The binder covers a patch of Bacteroides 4-hydroxybenzoyl-CoA thioesterase where strands meet loops. The surface offers hydrophobic side chains, including leucines, valines and a methionine, with charged residues alongside.

Target sequence: MKRKTNQQVAALTNRTTFRVRFSEIDSMQIVWHGEYVRYFEDGREAFGKQYGLDYMSIYREGYMVPIVDLTCQFKQSLSFGEEAIVETRYIACEAAKIKFEYIIYRATDQSIVATGSTIQVFLNLNKELELMNPPFYLEWKKKWNIL

The starting design is a three-helix minibinder of 73 residues: MSIEIAREAYENVLDLLKHMTDPELVKLAYNSFMNLLRRVGKSLSDEEDKEELKRIEAEFKARFREFWARKFG

The two are predicted to dock like this:
């Protein structure tokens, strides 16, 4: 039987709001570009808590989920005191990985500030790479009608 | 373990490798797949399945050698 991968637009989404802190600003008084990785993490954590796919839940199942690929595209700057929204978008995959896409919006006008993506893989607690989807992850996909 | 497991793992390892740039992680993927193939091989009894497993292994090794050379050579 031939396996097909059919990548769709976001299967599940989460939106969470954050406010830019003074400590996140570089010498040009805009958010230092490295902070966007942290905003993606905030979105991923909020997504995980909402849908039951957070790091601690995965760890309790016996797995670690390191990021192996990360992208970020910077469209506009953010300044101190601004509010923004990170939209975290789970992209369904056949392989044993977790793919997220991110869109960061400026809260005031909904303009796109940044976009990005992450891919995580599954390691067991012996640090061996899982090539098959973990059983809990297949059950999670069934729960959310992603299979 | 069945031949269907080897087929699925083969598709998965090829997909996962597309995202990997750390050579230690790439080596881990290779070793994890080779270990899986050995475990499947021990449980196969059908000769057609055994021949397919050999083809999968040979094809993967060839693709991996080219992948490694392009990425790290």
């Amino acid at each position: 039987m031939k396996r097909k991968t059919n990548q769709q637009v976001a299967a599940l989404t989460n939106r969470t709001t954050f406010r830019v802190r003074f400590s996140e600003i570089d010498s040009m008084q805009i958010v230092w570009h490295g902070e966007y990785v942290r905003y993606f993490e905030d979105g991923r954590e909020a997504f995980g808590k909402q849908y039951g796919l957070d790091y601690m839940s995965i760890y309790r199942e016996g797995y670690m989920v390191p990021i192996v690929d990360l992208t970020c595209q910077f469209k506009q700057s953010l300044s101190f005191g601004e509010e923004a929204i990170v939209e975290t978008r789970y992209i369904a995959c056949e392989a044993a990985k977790i793919k997220f896409e991110y869109i960061i919006y400026r809260a005031t006008d909904q303009s796109i500030v940044a976009t990005g993506s992450t891919i995580q893989v599954f390691l067991n607690l012996n640090k061996e790479l899982e090539l098959m989807n973990p059983p809990f992850y297949l059950e999670w996909k069934k729960k959310w009608n992603i299979l | 373990m069945s031949i269907e497991i080897a087929r699925e793992a083969y598709e998965n390892v090829l997909d996962l490798l597309k995202h990997m740039t750390d050579p230690e992680l790439v080596k881990l993927a290779y070793n994890s797949f080779m270990n899986l193939l050995r475990r499947v091989g021990k449980s196969l009894s059908d000769e057609e399945d055994k021949e397919e497993l050999k083809r999968i292994e040979a094809e993967f090794k060839a693709r991996f050698r080219e992948f490694w050379a392009r990425k790290f050579g």

All structures and effects on binding described here come from computation, not measurement. Each candidate adds mutations to the parent sequence, meaning the best binder so far.

## Candidate 1: positions 9, 16, 33

Binder A9 grazes target L131 and M132, L16 rests against target K97, and F33 against target L131. What follows from A9->L, L16->F and F33->K?

Result: Predicted affinity falls sharply, and the binder cannot be placed reliably. Crowding or a charge in a hydrophobic contact could be responsible.

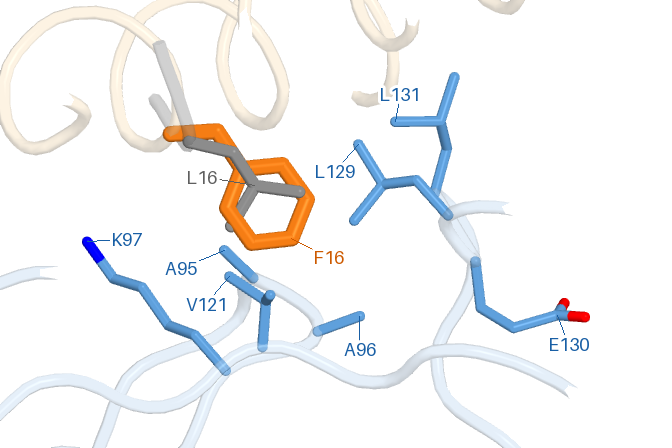
L16->F near target K97 and L131, with the old side chain gray, the new one orange and target residues blue. Each close-up shows one of several predicted models, with close polar atoms joined by dashes; the text goes by what most predictions agree on, which may be fewer bonds.

## Candidate 2: positions 7, 8, 13, 15

Binder R7 has no steady contact, E8 touches target M132, and V13 meets target L131. Binder D15 touches target A95 and forms a salt bridge with K97. How do R7->Q, E8->Q, V13->A and D15->F fare?

Result: The candidate comes out far behind in the prediction, with no dependable binding position. Removing the salt bridge and shrinking the valine are both plausible causes.

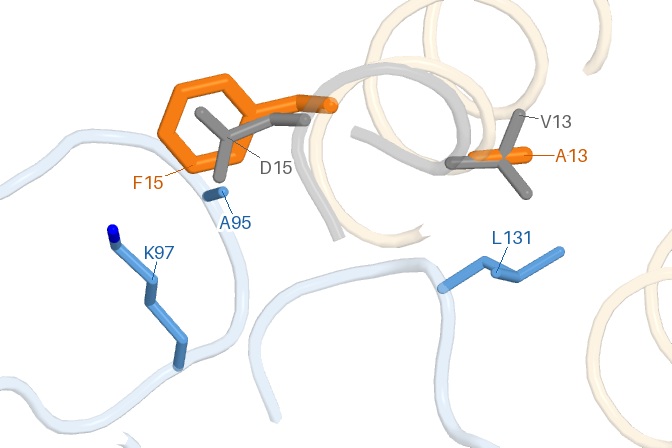
D15->F and V13->A beside target A95, K97 and L131.

## Candidate 3: positions 11, 12, 28

Binder N12 touches target A95 and hydrogen-bonds to the backbone of L131. Binder L28 meets target L129, while E11 lacks a steady partner. What about E11->Y, N12->I and L28->M?

Result: Computed binding goes down steeply. I12 touches target A95 and L131, and M28 spans target K127, E128 and L129. An isoleucine side chain cannot hydrogen-bond, which may outweigh the added packing.

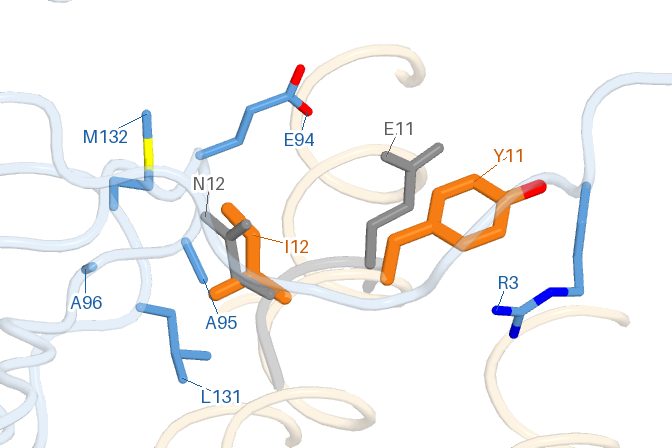
N12->I and E11->Y with target A95, L131 and M132.

## Candidate 4: positions 21, 25, 67

Binder L25 leans on target V68, while T21 and F67 make no lasting contact. What do T21->N, L25->F and F67->W do?

Result: Predicted affinity is about unchanged, and the parent sequence stays. F25 reaches target P66, V68 and L123, and N21 brushes target V68 and D69. Binder L28 loses target L129, so gains and losses may cancel.

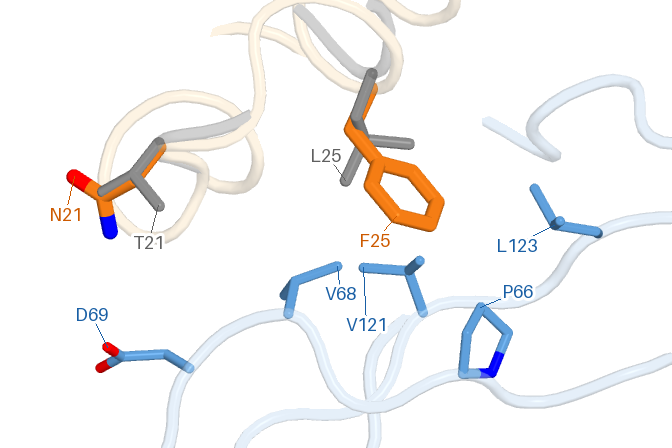
L25->F and T21->N among target P66, V68, D69 and L123.

## Candidate 5: positions 13, 15, 28, 32

Binder V13 and S32 touch target L131, D15 engages target A95 and K97, and L28 meets target L129. Where do V13->N, D15->T, L28->I and S32->A lead?

Result: The modelled interaction gets much weaker. All four positions keep their packing partners, but T15 lacks the salt bridge. That loss, or polar N13 against a leucine, probably contributes.

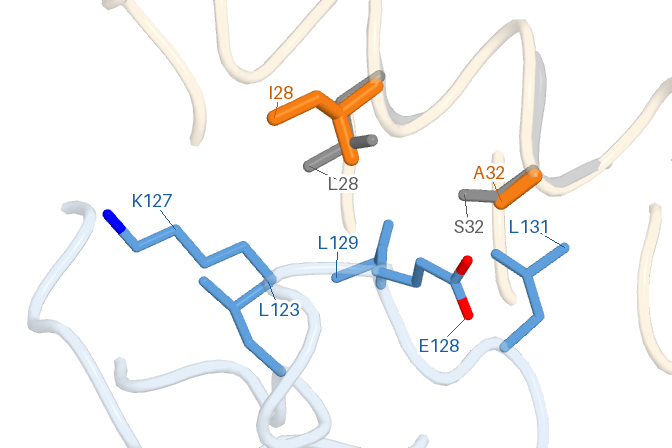
L28->I and S32->A near target L129 and L131.

## Candidate 6: positions 5, 19, 21, 37

Binder I5 touches target M132, and H19 hydrogen-bonds to target K97 while contacting I119. Binder T21 and L37 have no steady partners. How does the design respond to I5->T, H19->Y, T21->H and L37->V?

Result: The modelled interface improves, and all four mutations enter the parent sequence. T5 keeps target M132, Y19 lies against target D69, K97 and I119, and H21 hydrogen-bonds to D69 from the loop after the first helix. Binder S32 also gains a bond to the backbone of target L129. The new hold on D69 may help, though no mutation is isolated.

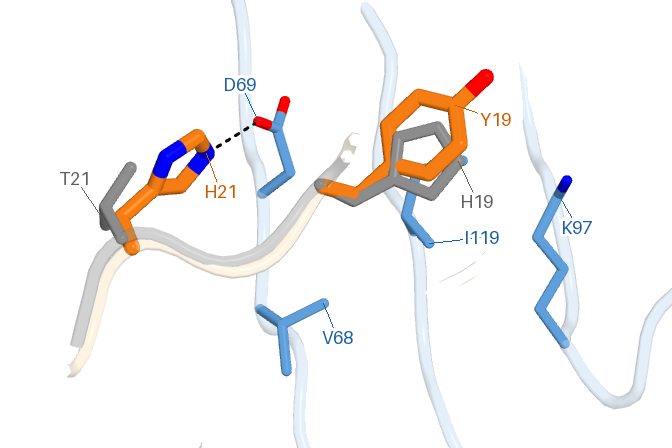
H19->Y and T21->H with target D69, K97 and I119.

## Candidate 7: positions 9, 19, 25, 33

Binder A9 and F33 contact target L131, Y19 covers target D69, K97 and I119, and L25 meets target V68. What comes of A9->T, Y19->F, L25->F and F33->Y?

Result: Predicted affinity falls a long way. F19 loses target D69, while F25 adds target P66 and L123. T9 and Y33 still touch target L131, but their hydroxyls may suit that hydrophobic spot poorly.

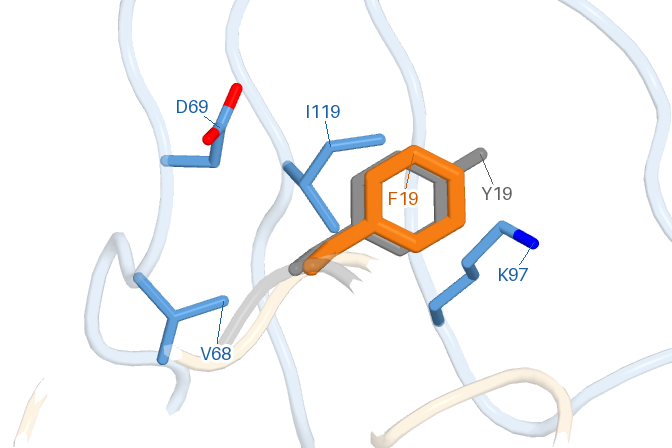
Y19->F beside target D69, K97 and I119.

## Candidate 8: positions 8, 20, 32

Binder E8 touches target M132, and M20 touches target L129. Binder S32 bonds to the backbone of L129 and sits against target L131. What happens with E8->G, M20->S and S32->I?

Result: The modelled interface deteriorates badly, leaving the binder's placement uncertain. Glycine may loosen the helix, serine gives up hydrophobic surface, and isoleucine may be too bulky.

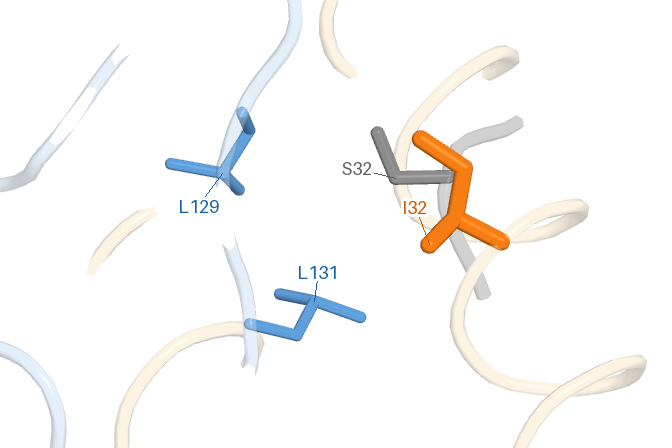
S32->I next to target L129 and L131.

## Candidate 9: positions 11, 19, 25

Binder E11 has no regular partner, Y19 meets target D69, K97 and I119, and L25 meets target V68. How do E11->A, Y19->F and L25->F compare with the parent sequence?

Result: Computed binding holds about level, and nothing is kept. F19 touches target D69 and I119. F25 again adds target P66 and L123 as binder L28 loses its packing. Candidate 7 shares both phenylalanines, which points to A9->T or F33->Y as its likely problem.

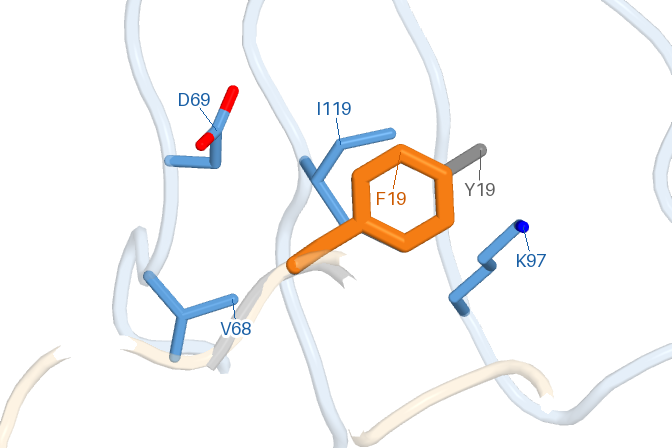
Y19->F with target V68, D69, K97 and I119.

## Candidate 10: positions 5, 9, 12, 21

Binder T5 touches target M132, and A9 touches target L131. Binder N12 contacts target A95 and bonds to the L131 backbone, while H21 bonds to target D69. What should we expect from T5->S, A9->I, N12->D and H21->F?

Result: This candidate finishes far behind in the prediction and has no reliable docking arrangement. Both hydrogen bonds are probably compromised, and a larger residue 9 may crowd target L131.

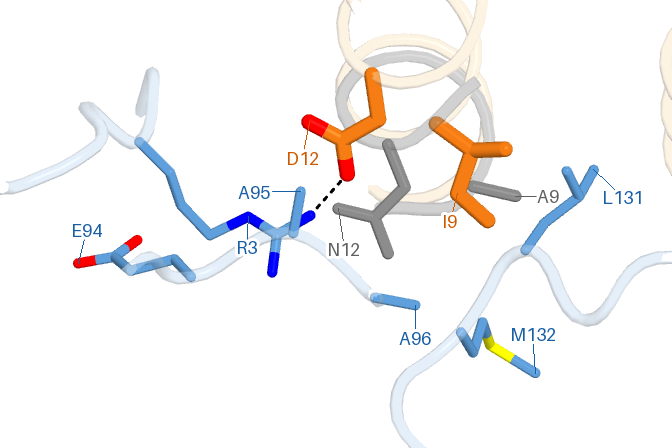
N12->D and A9->I near target A95, L131 and M132.

## Candidate 11: positions 18, 25, 32

Binder K18 makes no steady contact, L25 meets target V68, and S32 touches target L131 while bonding to the L129 backbone. What is the effect of K18->Q, L25->F and S32->A?

Result: Predicted affinity rises, and all three mutations join the parent sequence. F25 covers target P66, V68 and L123, and A32 nestles against target L129 and L131 without the hydrogen bond. The two may work together on this hydrophobic surface. Neither can take sole credit, since both appear in earlier candidates that bring no gain, and Q18 arrives with them, albeit without a steady contact.

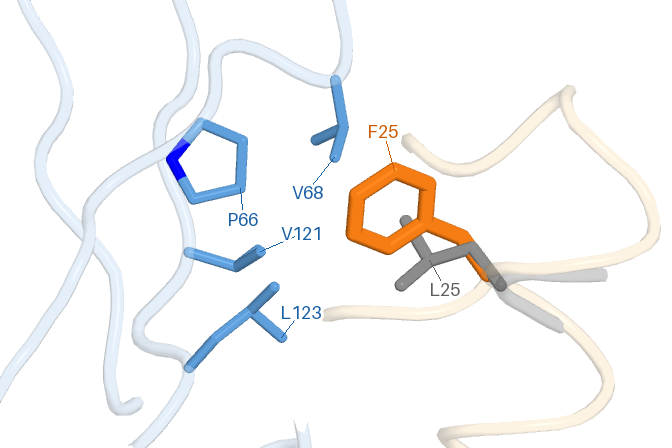
L25->F among target P66, V68, V121 and L123.

## Candidate 12: positions 8, 19, 55

Binder E8 lies against target M132, Y19 against target D69, K97 and I119, and R55 has no steady partner. Do E8->T, Y19->H and R55->A shift the prediction?

Result: The modelled interaction is about as strong as before, so the parent sequence stands. T8 keeps target M132. H19 retains target K97 and I119, and its hydrogen bond to K97 may offset losing D69.

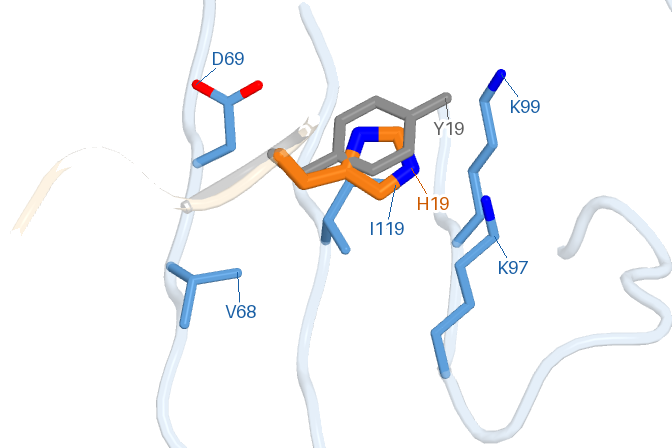
Y19->H beside target D69, K97 and I119.

## Candidate 13: positions 19, 28, 29

Binder Y19 covers target D69, K97 and I119. Binder L28 now only skims target L123, K127 and L129, and A29 just reaches L129. How about Y19->L, L28->F and A29->Q?

Result: Computed binding goes down heavily, and no trustworthy complex emerges. Position 19 may need a ring, or the enlarged side chains on the second helix may not fit.

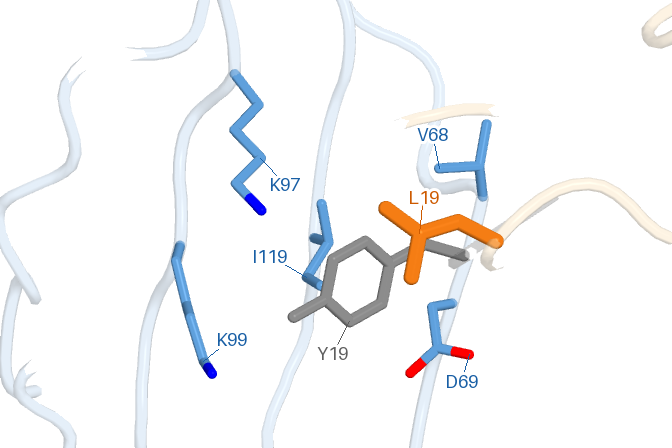
Y19->L near target D69, K97 and I119.

## Candidate 14: positions 8, 19, 36, 45

Binder E8 and L36 touch target M132, Y19 meets target D69, K97 and I119, and S45 has no lasting contact. What do E8->I, Y19->H, L36->I and S45->T bring?

Result: Predicted affinity scarcely moves, and the parent sequence is retained. I8 keeps target M132, I36 shifts to target L131, and H19 again bonds to target K97. Position 8 appears to accept varied chemistry.

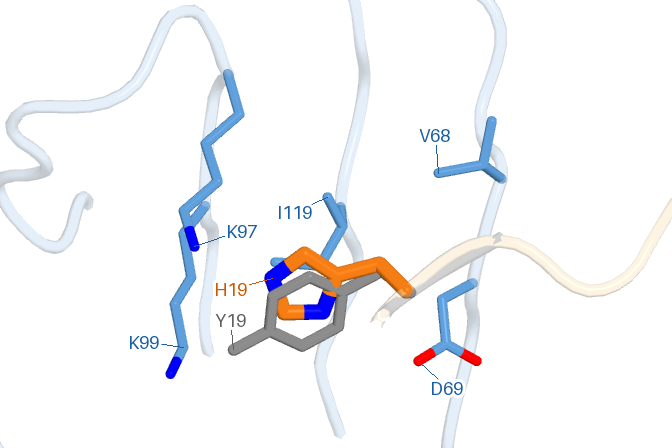
Y19->H with target D69, K97, K99 and I119.

## Candidate 15: positions 12, 16, 29

Binder N12 holds target A95 and the L131 backbone, L16 rests on target K97, and A29 grazes target L129. Where do N12->A, L16->N and A29->H leave the design?

Result: The modelled interface deteriorates greatly. H29 contacts target L129, but A12 and N16 make only glancing contacts, and binder H21 loses its bond to target D69. The first helix probably sits less securely.

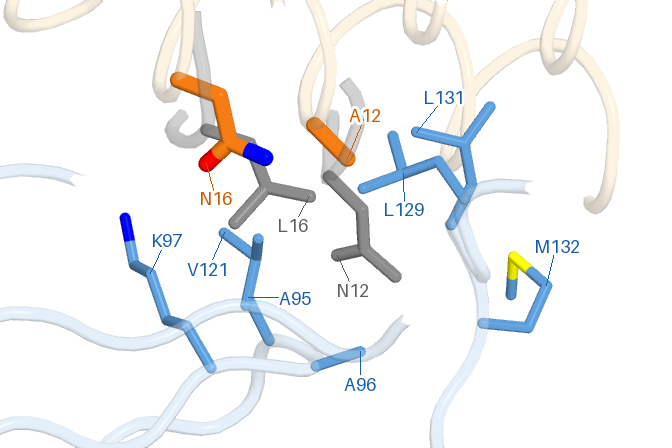
L16->N and N12->A near target A95, K97, V121 and L131.

## Candidate 16: positions 9, 12, 13, 19

Binder A9, N12 and V13 gather around target L131, with N12 bonded to its backbone, while Y19 covers target D69, K97 and I119. What follows from A9->E, N12->Q, V13->E and Y19->Q?

Result: The modelled interaction becomes far weaker, with no reliable placement. Burying two acidic side chains beside a leucine is a likely cost, though either glutamine could contribute.

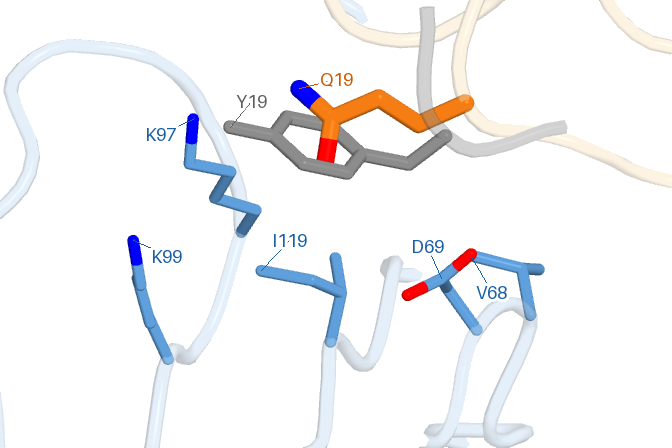
Y19->Q, laid onto the parent sequence's pose, beside target D69, K97 and I119.

## What this target wants

The best design is candidate 11, which comes out far ahead of the start in the prediction and has a confidently modelled interface. It carries I5->T, K18->Q, H19->Y, T21->H, L25->F, S32->A and L37->V.

Final sequence: MSIETAREAYENVLDLLQYMHDPEFVKLAYNAFMNLVRRVGKSLSDEEDKEELKRIEAEFKARFREFWARKFG

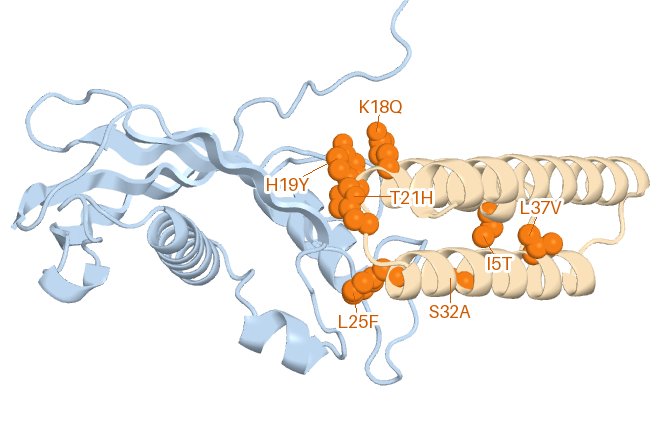
The final complex, with the target pale blue, the binder pale orange and side chains that differ from the start as orange spheres.

Because mutations come in groups, preferences at single positions are inferences. Around target L129 and L131, the predictions favor a close hydrophobic fit from binder V13, M20 and F33, with small residues at 9 and 32. They also favor keeping binder N12 for its backbone hydrogen bond, and binder D15 and L16 to pair with and pack against target K97.

Toward the target's strands, the predictions favor a ring at binder position 19, where tyrosine, histidine and phenylalanine all appear workable. The best design adds a hydrogen bond from H21 to target D69 and spreads F25 over target P66, V68 and L123. Binder positions 5 and 8, beside target M132, seem more tolerant.

The changes to avoid are those that accompany large predicted losses: polar or charged side chains at binder 9, 13 or 33, extra bulk at 9, 29 or 32, loss of the ring at 19, and replacement of N12, D15 or L16.